The target was a RelE/ParE family toxin from a type II toxin-antitoxin system of Motilimonas.

Target sequence: MNQEVRIEYTETFEQLTNNLISFMAHHMEEDKAIEKILATIEHFEDLVKENPLAAPLSLTLLDLGIKTLREYKYNGLRILYKIKEQEMTTIQCSVIISQRQDIERVLVDHCILYK

Starting nanobody (VHH), numbered sequentially along the chain: EVQLVESGGGLVQPGGSLRLSCAASGFTLMFLSLIGWVRRAPGKGEELVARVRVGFGKTYYADSVKGRFTISADISKNTAYLQMNSLRVEDTAVYYCARLRVGSFGDIPLDIWGQGTLVTVSS

A model of the two together, with the target as the first chain:
Amino acid sequence: MNQEVRIEYTETFEQLTNNLISFMAHHMEEDKAIEKILATIEHFEDLVKENPLAAPLSLTLLDLGIKTLREYKYNGLRILYKIKEQEMTTIQCSVIISQRQDIERVLVDHCILYK
Amino acid sequence: EVQLVESGGGLVQPGGSLRLSCAASGFTLMFLSLIGWVRRAPGKGEELVARVRVGFGKTYYADSVKGRFTISADISKNTAYLQMNSLRVEDTAVYYCARLRVGSFGDIPLDIWGQGTLVTVSS
Repeated sequence: MNQEVRIEYTETFEQLTNNLISFMAHHMEEDKAIEKILATIEHFEDLVKENPLAAPLSLTLLDLGIKTLREYKYNGLRILYKIKEQEMTTIQCSVIISQRQDIERVLVDHCILYK
Repeated sequence: EVQLVESGGGLVQPGGSLRLSCAASGFTLMFLSLIGWVRRAPGKGEELVARVRVGFGKTYYADSVKGRFTISADISKNTAYLQMNSLRVEDTAVYYCARLRVGSFGDIPLDIWGQGTLVTVSS
């Protein structure tokens, strides 16, 4: 049951990627942080192209009334995405952060939640 | 209205250089997009020549072009480039710019294709 799946990354995802690189650079070389982030993104892409529902809905975000974001966790990082069903299944990725970061604060700071 | 438009092809002697451009319109070359160049020579199938992941600069090159070709993307100009150096007769082909489906490593599943630009390498 192979279904063509499109993966998109929002402007917020790009901003949070840069934030994540800076956060990780306090603990490792920047080049190694970039490699880890890309490896995580590639693992995520391979998984969700086969099964868009591979990660569960985010319980934290459900508690905040956000019912559409799924949370993929791998290698100490988190990717938040939603699935859009139109003519083609599209996976829209809006957040990447370290599992050590406060997800609620990050979402508020980047205007993902109302302030 | 979504399209990719290639330019920069032409006739060049062996050992010469060309720079191909691929302008996107109707959409933005977004962070982490996969953009690449595919070529089709007479009597041969399609070959993925080069691919870049926009924003990270991570690249792939076919063995036949490694060290000679360089792919890049400029988000601010919404354009990708293929710098082709030390051209050989075997590089003669129609070169297509394409946006590749993300998550398809090792495949050439096309999302959007250009119309192609001809590169002829001959004496």

All structures and effects on binding described here were computed predictions, not measurements.

The first trial made Phe56→Met in CDR2, replacing a ring that lay against target Thr17, Ile37 and Leu38. In silico, the substitution lowered affinity, and the starting design remained the parent, the best design so far. The variant could not be placed reliably, but a flexible methionine probably covered this largely hydrophobic helical surface less well.

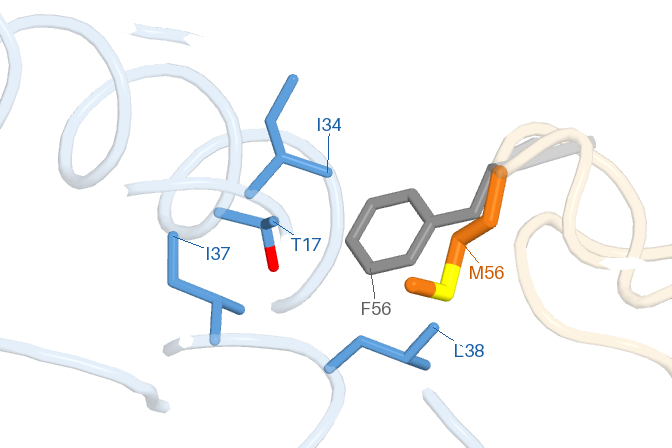
Phe56→Met on the parent's pose, with the old side chain gray, the new one orange, and target Thr17, Ile34, Ile37 and Leu38 blue. Throughout, dashed lines are the polar contacts of just the one model drawn; the discussion ignores those that don't recur across predictions.

Arg53→Gly removed a CDR2 side chain that formed a salt bridge with target Glu45. Binding dropped, per the model, and the parent was kept. No dependable pose emerged; the missing charge was the likely cause, perhaps with added loop flexibility.

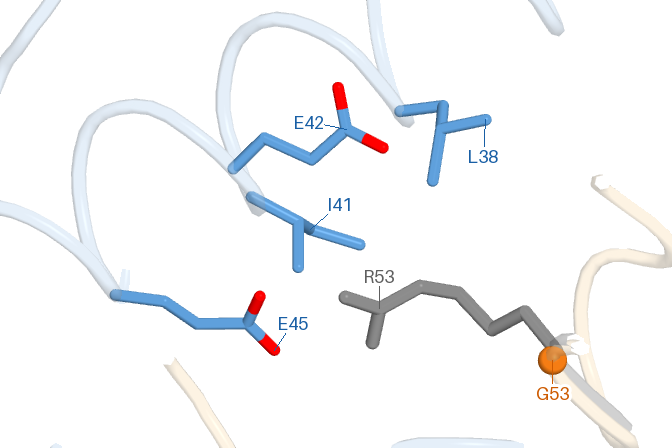
Arg53→Gly on the parent's pose, beside target Leu38, Ile41, Glu42 and Glu45.

Lys58→Ile replaced a CDR2 lysine that rested on target Leu38 and paired with Glu42. With isoleucine, the binder was predicted to hold the target less firmly, so lysine stayed. The binding mode was uncertain, but lysine presumably suited this spot by offering both an aliphatic stem and a charged tip.

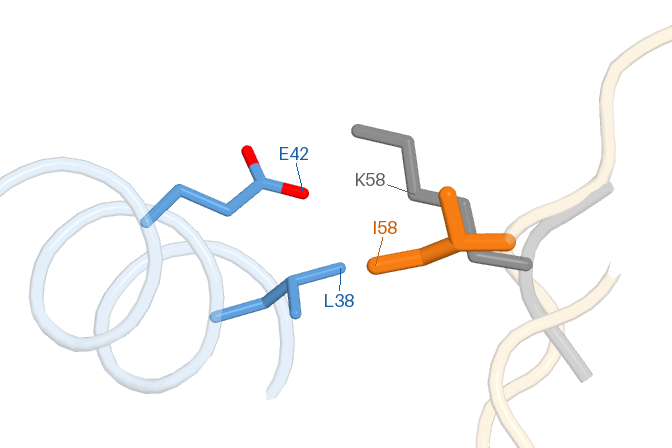
Lys58→Ile on the parent's pose, beside target Leu38 and Glu42.

In CDR1, Phe31→Pro removed a ring that packed against target Glu14 and Thr17. The substitution made the nanobody a tighter binder in the prediction, and this variant became the parent. Proline only grazed Glu14, and the pose shifted: binder Met30 met target Glu14 and binder Arg101 met target Arg6, while binder Phe56 left target Thr17 and Ile37. The gain may have come from a stiffer loop or the repositioning, since proline itself made so little contact.

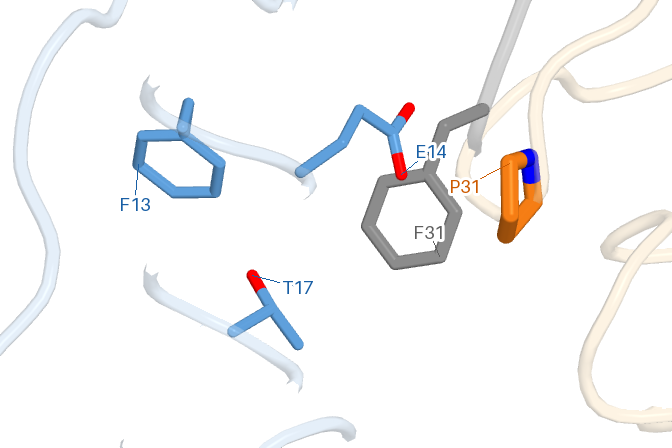
Phe31→Pro, with target Phe13, Glu14 and Thr17.

Arg53→Tyr exchanged the partner of target Glu45 for a neutral aromatic residue. Computed affinity turned out far lower, and the substitution was dropped. Although the modelled complex was unreliable, the result suggested that a long side chain with a hydroxyl could not stand in for the ion pair.

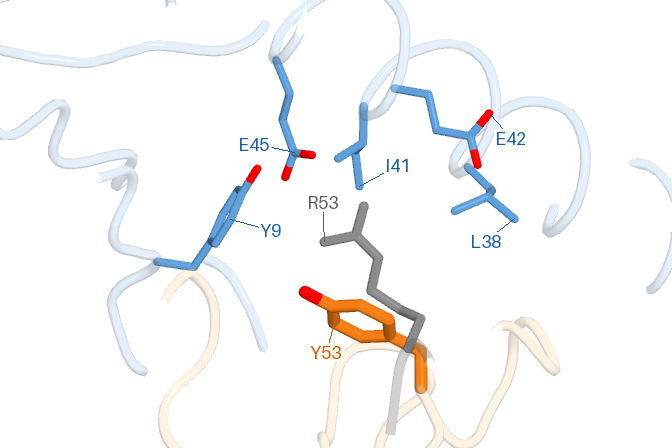
Arg53→Tyr, with target Tyr9, Leu38, Ile41, Glu42 and Glu45.

Arg53→Ile put a branched hydrocarbon in place of the same bridge to target Glu45. In silico, affinity fell sharply, leaving the parent unchanged. No clear pose was found; isoleucine presumably left the target carboxylate without a partner.

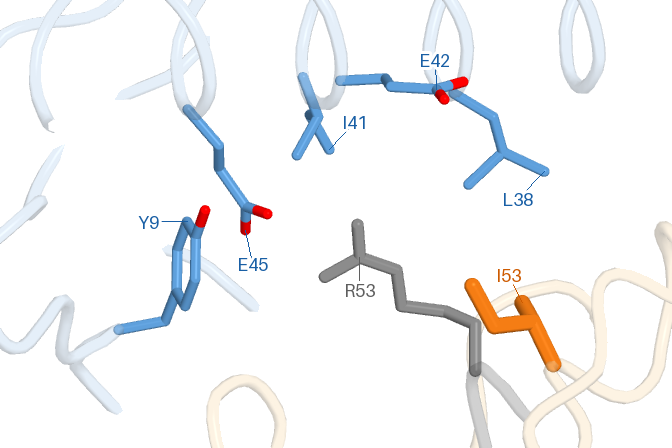
Arg53→Ile, with target Tyr9, Leu38, Ile41, Glu42 and Glu45.

Asp111→Tyr altered a CDR3 residue that had no consistent contact with the target. Binding dropped steeply, per the model, and aspartate was retained. The variant had no trustworthy pose, and the parent's contacts did not explain the loss.

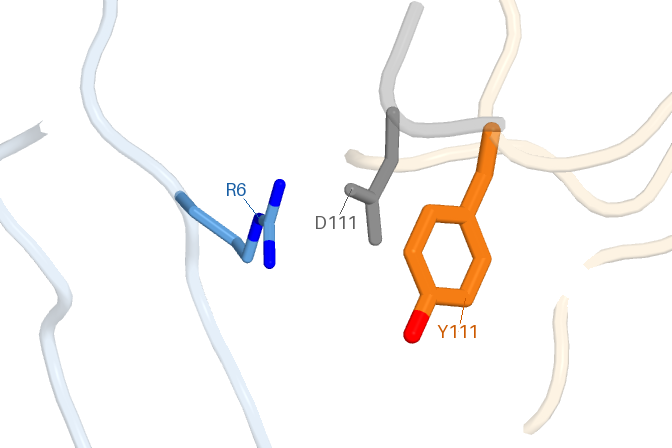
Asp111→Tyr, with target Arg6.

Asp111→Thr placed a smaller, polar residue at that same position, outside the steady interface. With threonine, the binder was expected to hold the target far less firmly than the parent, which was kept. Its placement was again unresolved. Losses with both large and small replacements suggested that the aspartate itself mattered, perhaps for the shape of CDR3 or for its charge.

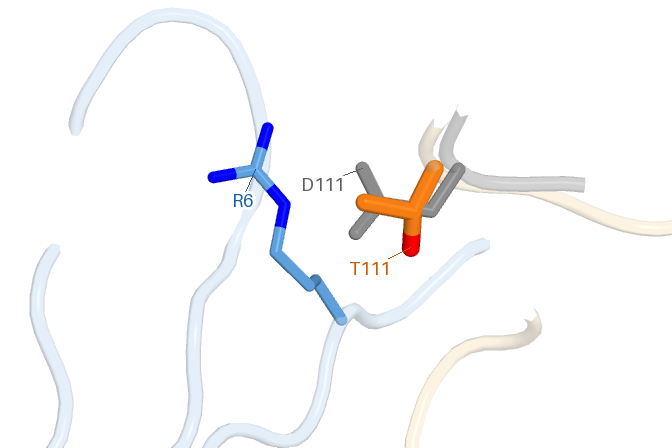
Asp111→Thr on the parent's pose, with target Arg6.

Leu32→Lys changed a CDR1 residue that nestled among target Tyr9, Phe13, Glu14 and Ile41 and hydrogen-bonded to Glu14 through its backbone. The substitution gave a much looser predicted binder and was not carried forward. No reliable complex was obtained, plausibly because burying a charge among mostly nonpolar side chains is costly.

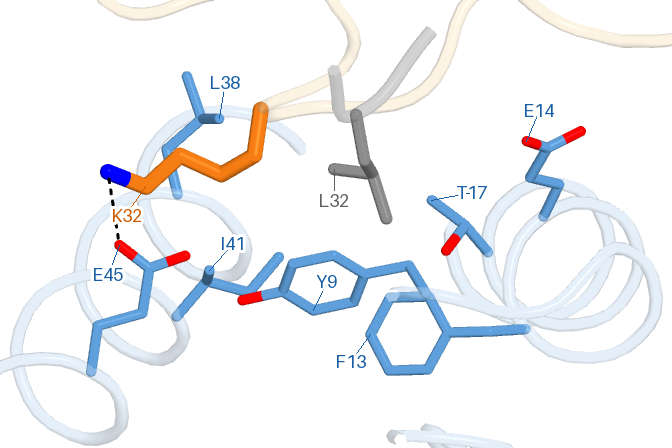
Leu32→Lys, with target residues including Tyr9, Phe13, Glu14 and Ile41.

Arg101→Ile replaced a CDR3 arginine that leaned on target Arg6. Modelled affinity turned out higher, and the variant, carrying Pro31 and Ile101, became the parent. Isoleucine packed against target Ile7 and Glu8, and binder Phe56 regained target Ile37. A β-branched residue probably suited packing along this target strand, and removing a positive charge beside Arg6 may also have helped.

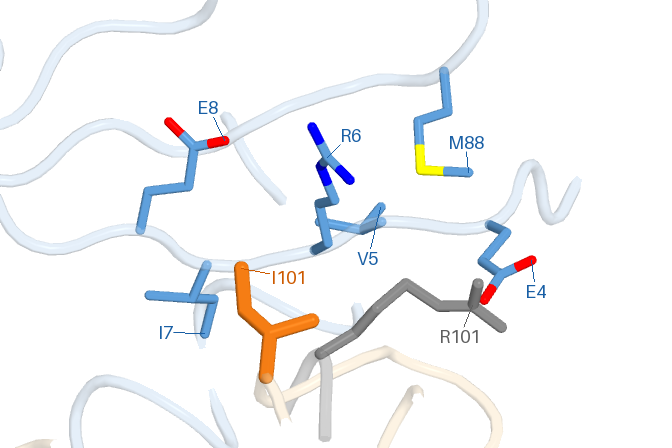
Arg101→Ile, with target residues including Arg6, Ile7 and Glu8.

In this parent, Arg53→Ser substituted a short polar side chain for the arginine still paired with target Glu45. In silico, it greatly reduced affinity and was set aside. The pose was indeterminate. Serine, like glycine, tyrosine and isoleucine, lacked a positive charge, which pointed to the salt bridge as the common loss.

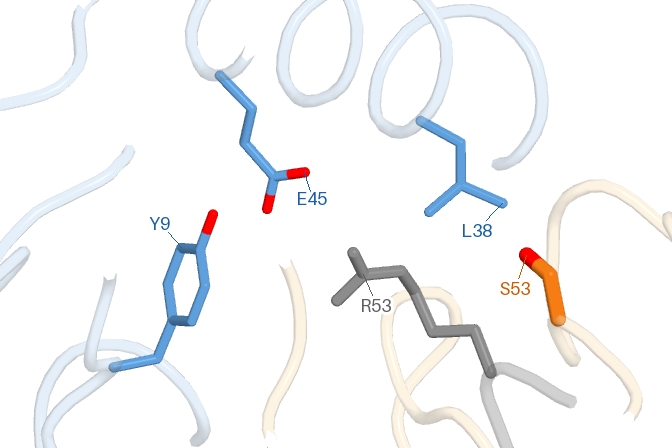
Arg53→Ser, with target Tyr9, Leu38 and Glu45.

Ser33→Ile enlarged a CDR1 residue that only brushed target Glu14. Binding fell a long way, per the model, so serine stayed. Isoleucine found no lasting contact, and the pose moved. Binder Leu32 lost its packing and backbone hydrogen bond with target Glu14, and binder Ser104 lost a hydrogen bond to the backbone of target Val5. A small residue at position 33 may have been needed to seat its neighbour correctly.

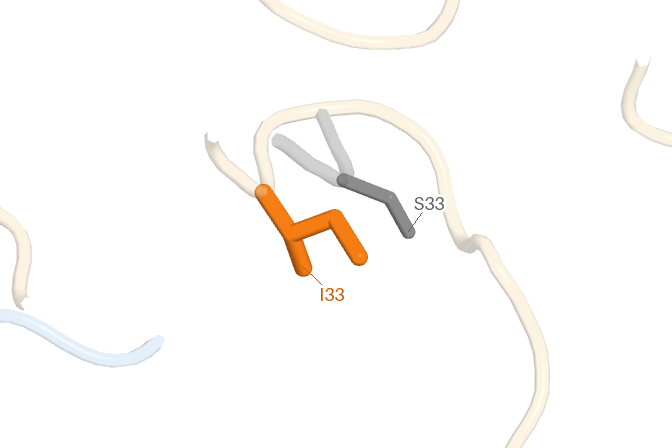
Ser33→Ile, with no target residue near enough to be drawn.

Ser104→Asp changed a CDR3 serine that sat against target Val5 and hydrogen-bonded to its backbone through both main chain and side chain. With aspartate, the modelled binder held the target less firmly, and the parent stood. The new residue made only glancing contact with target Lys49, and binder Phe56 lost target Ile37. Binder Asp111 gained a salt bridge with target Arg6, which apparently did not make up for the lost attachment to Val5.

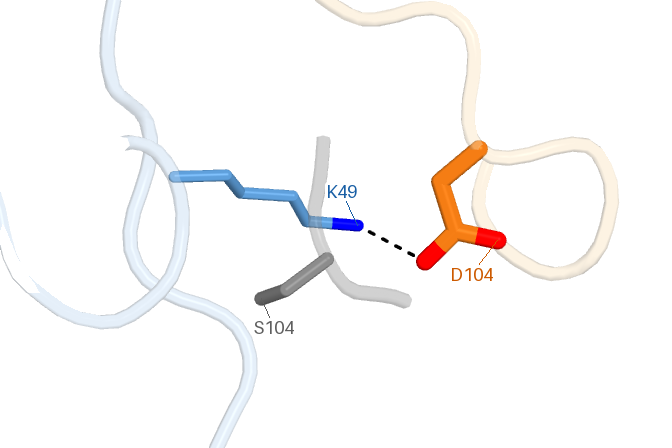
Ser104→Asp, with the parent laid onto the variant's pose near target Lys49.

Val102→Tyr replaced a CDR3 valine that touched target Ile7 and Glu45 and shared a backbone hydrogen bond with Ile7. The substitution made for a looser binder in the prediction and was not kept. Tyrosine packed against target Ile7, Glu45 and Lys49, but the pose shifted, and binder Phe56 traded target Ile37 for Thr17. The hydrogen bond to Ile7 disappeared, as did those from binder Ser104 to target Val5, suggesting that the bulky ring pried CDR3 from the strand.

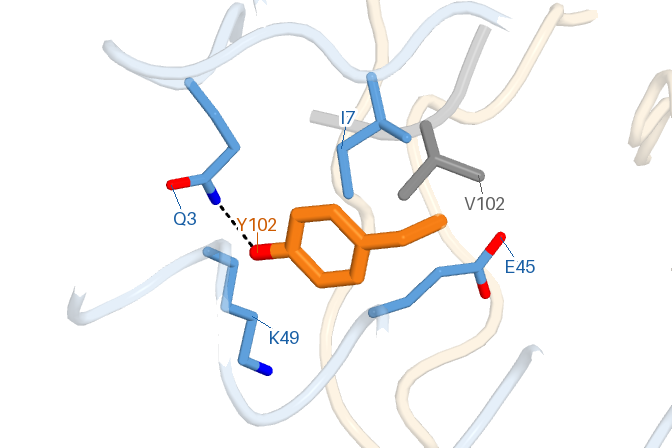
Val102→Tyr, with target Gln3, Ile7, Glu45 and Lys49.

Pro31→Trp replaced the CDR1 proline, which lay in marginal contact with target Glu14 and Asn18. Predicted affinity turned out higher, and the variant became the parent. Tryptophan spread over target Thr17, Ile21 and Ile34, hydrogen-bonded to Asn18, and made a backbone hydrogen bond to Glu14. Binder Phe56 gained target Ile41, while binder Val102 lost target Glu45. The indole probably offered a hydrophobic reach and a hydrogen-bond donor that neither proline nor the original phenylalanine side chain could supply.

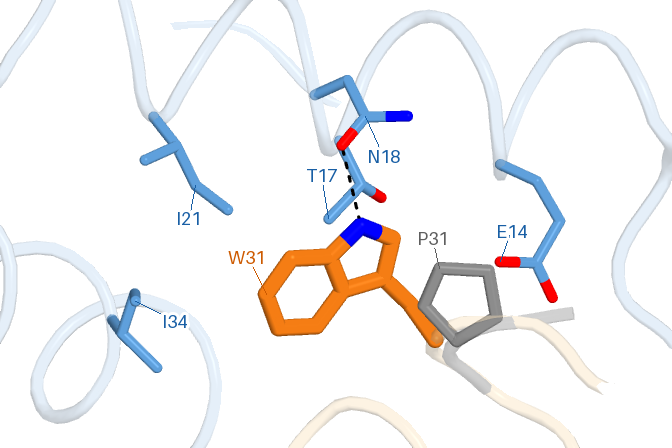
Pro31→Trp, with target Glu14, Thr17, Asn18, Ile21 and Ile34.

Val102→Ser put a small polar residue where valine packed against target Ile7 and paired with its backbone. In silico, affinity was essentially unaltered, and the parent was retained. Serine preserved both interactions, suggesting that backbone pairing and modest size mattered more here than hydrophobicity.

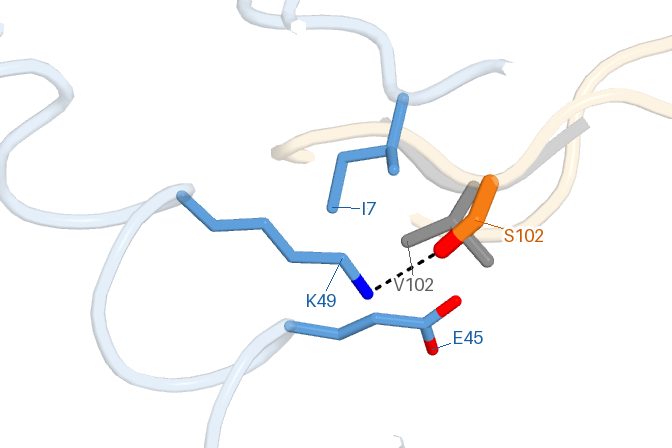
Val102→Ser, with target Ile7, Glu45 and Lys49.

The best design of the series differed from the start by Phe31→Trp, reached by way of proline, and Arg101→Ile. It was predicted to bind far better than the starting nanobody, and its interface was modelled with confidence.

Final sequence: EVQLVESGGGLVQPGGSLRLSCAASGFTLMWLSLIGWVRRAPGKGEELVARVRVGFGKTYYADSVKGRFTISADISKNTAYLQMNSLRVEDTAVYYCARLIVGSFGDIPLDIWGQGTLVTVSS

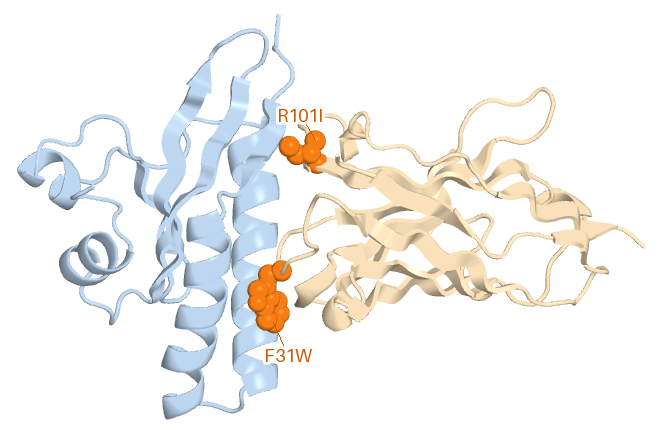
The whole final complex, with the target pale blue, the binder pale orange, and binder Trp31 and Ile101 as orange spheres.

Overall, the predictions favored a binder that engaged both the target's helices and its N-terminal strand. On the helices, they favored tryptophan at binder position 31, leucine at 32 and phenylalanine at 56 to cover nonpolar surface, with Arg53 and Lys58 supplying positive charges for target Glu45 and Glu42. Along the strand, they favored isoleucine over arginine at binder position 101, a compact valine or serine at 102 for backbone pairing with target Ile7, and serine at 104 for hydrogen bonding to target Val5. In the binder, they disfavored neutral replacements at 53 or 58, lysine at 32, methionine at 56, aspartate at 104 and added bulk at 33 or 102. They also favored keeping Asp111, even though it made no steady target contact in the best design.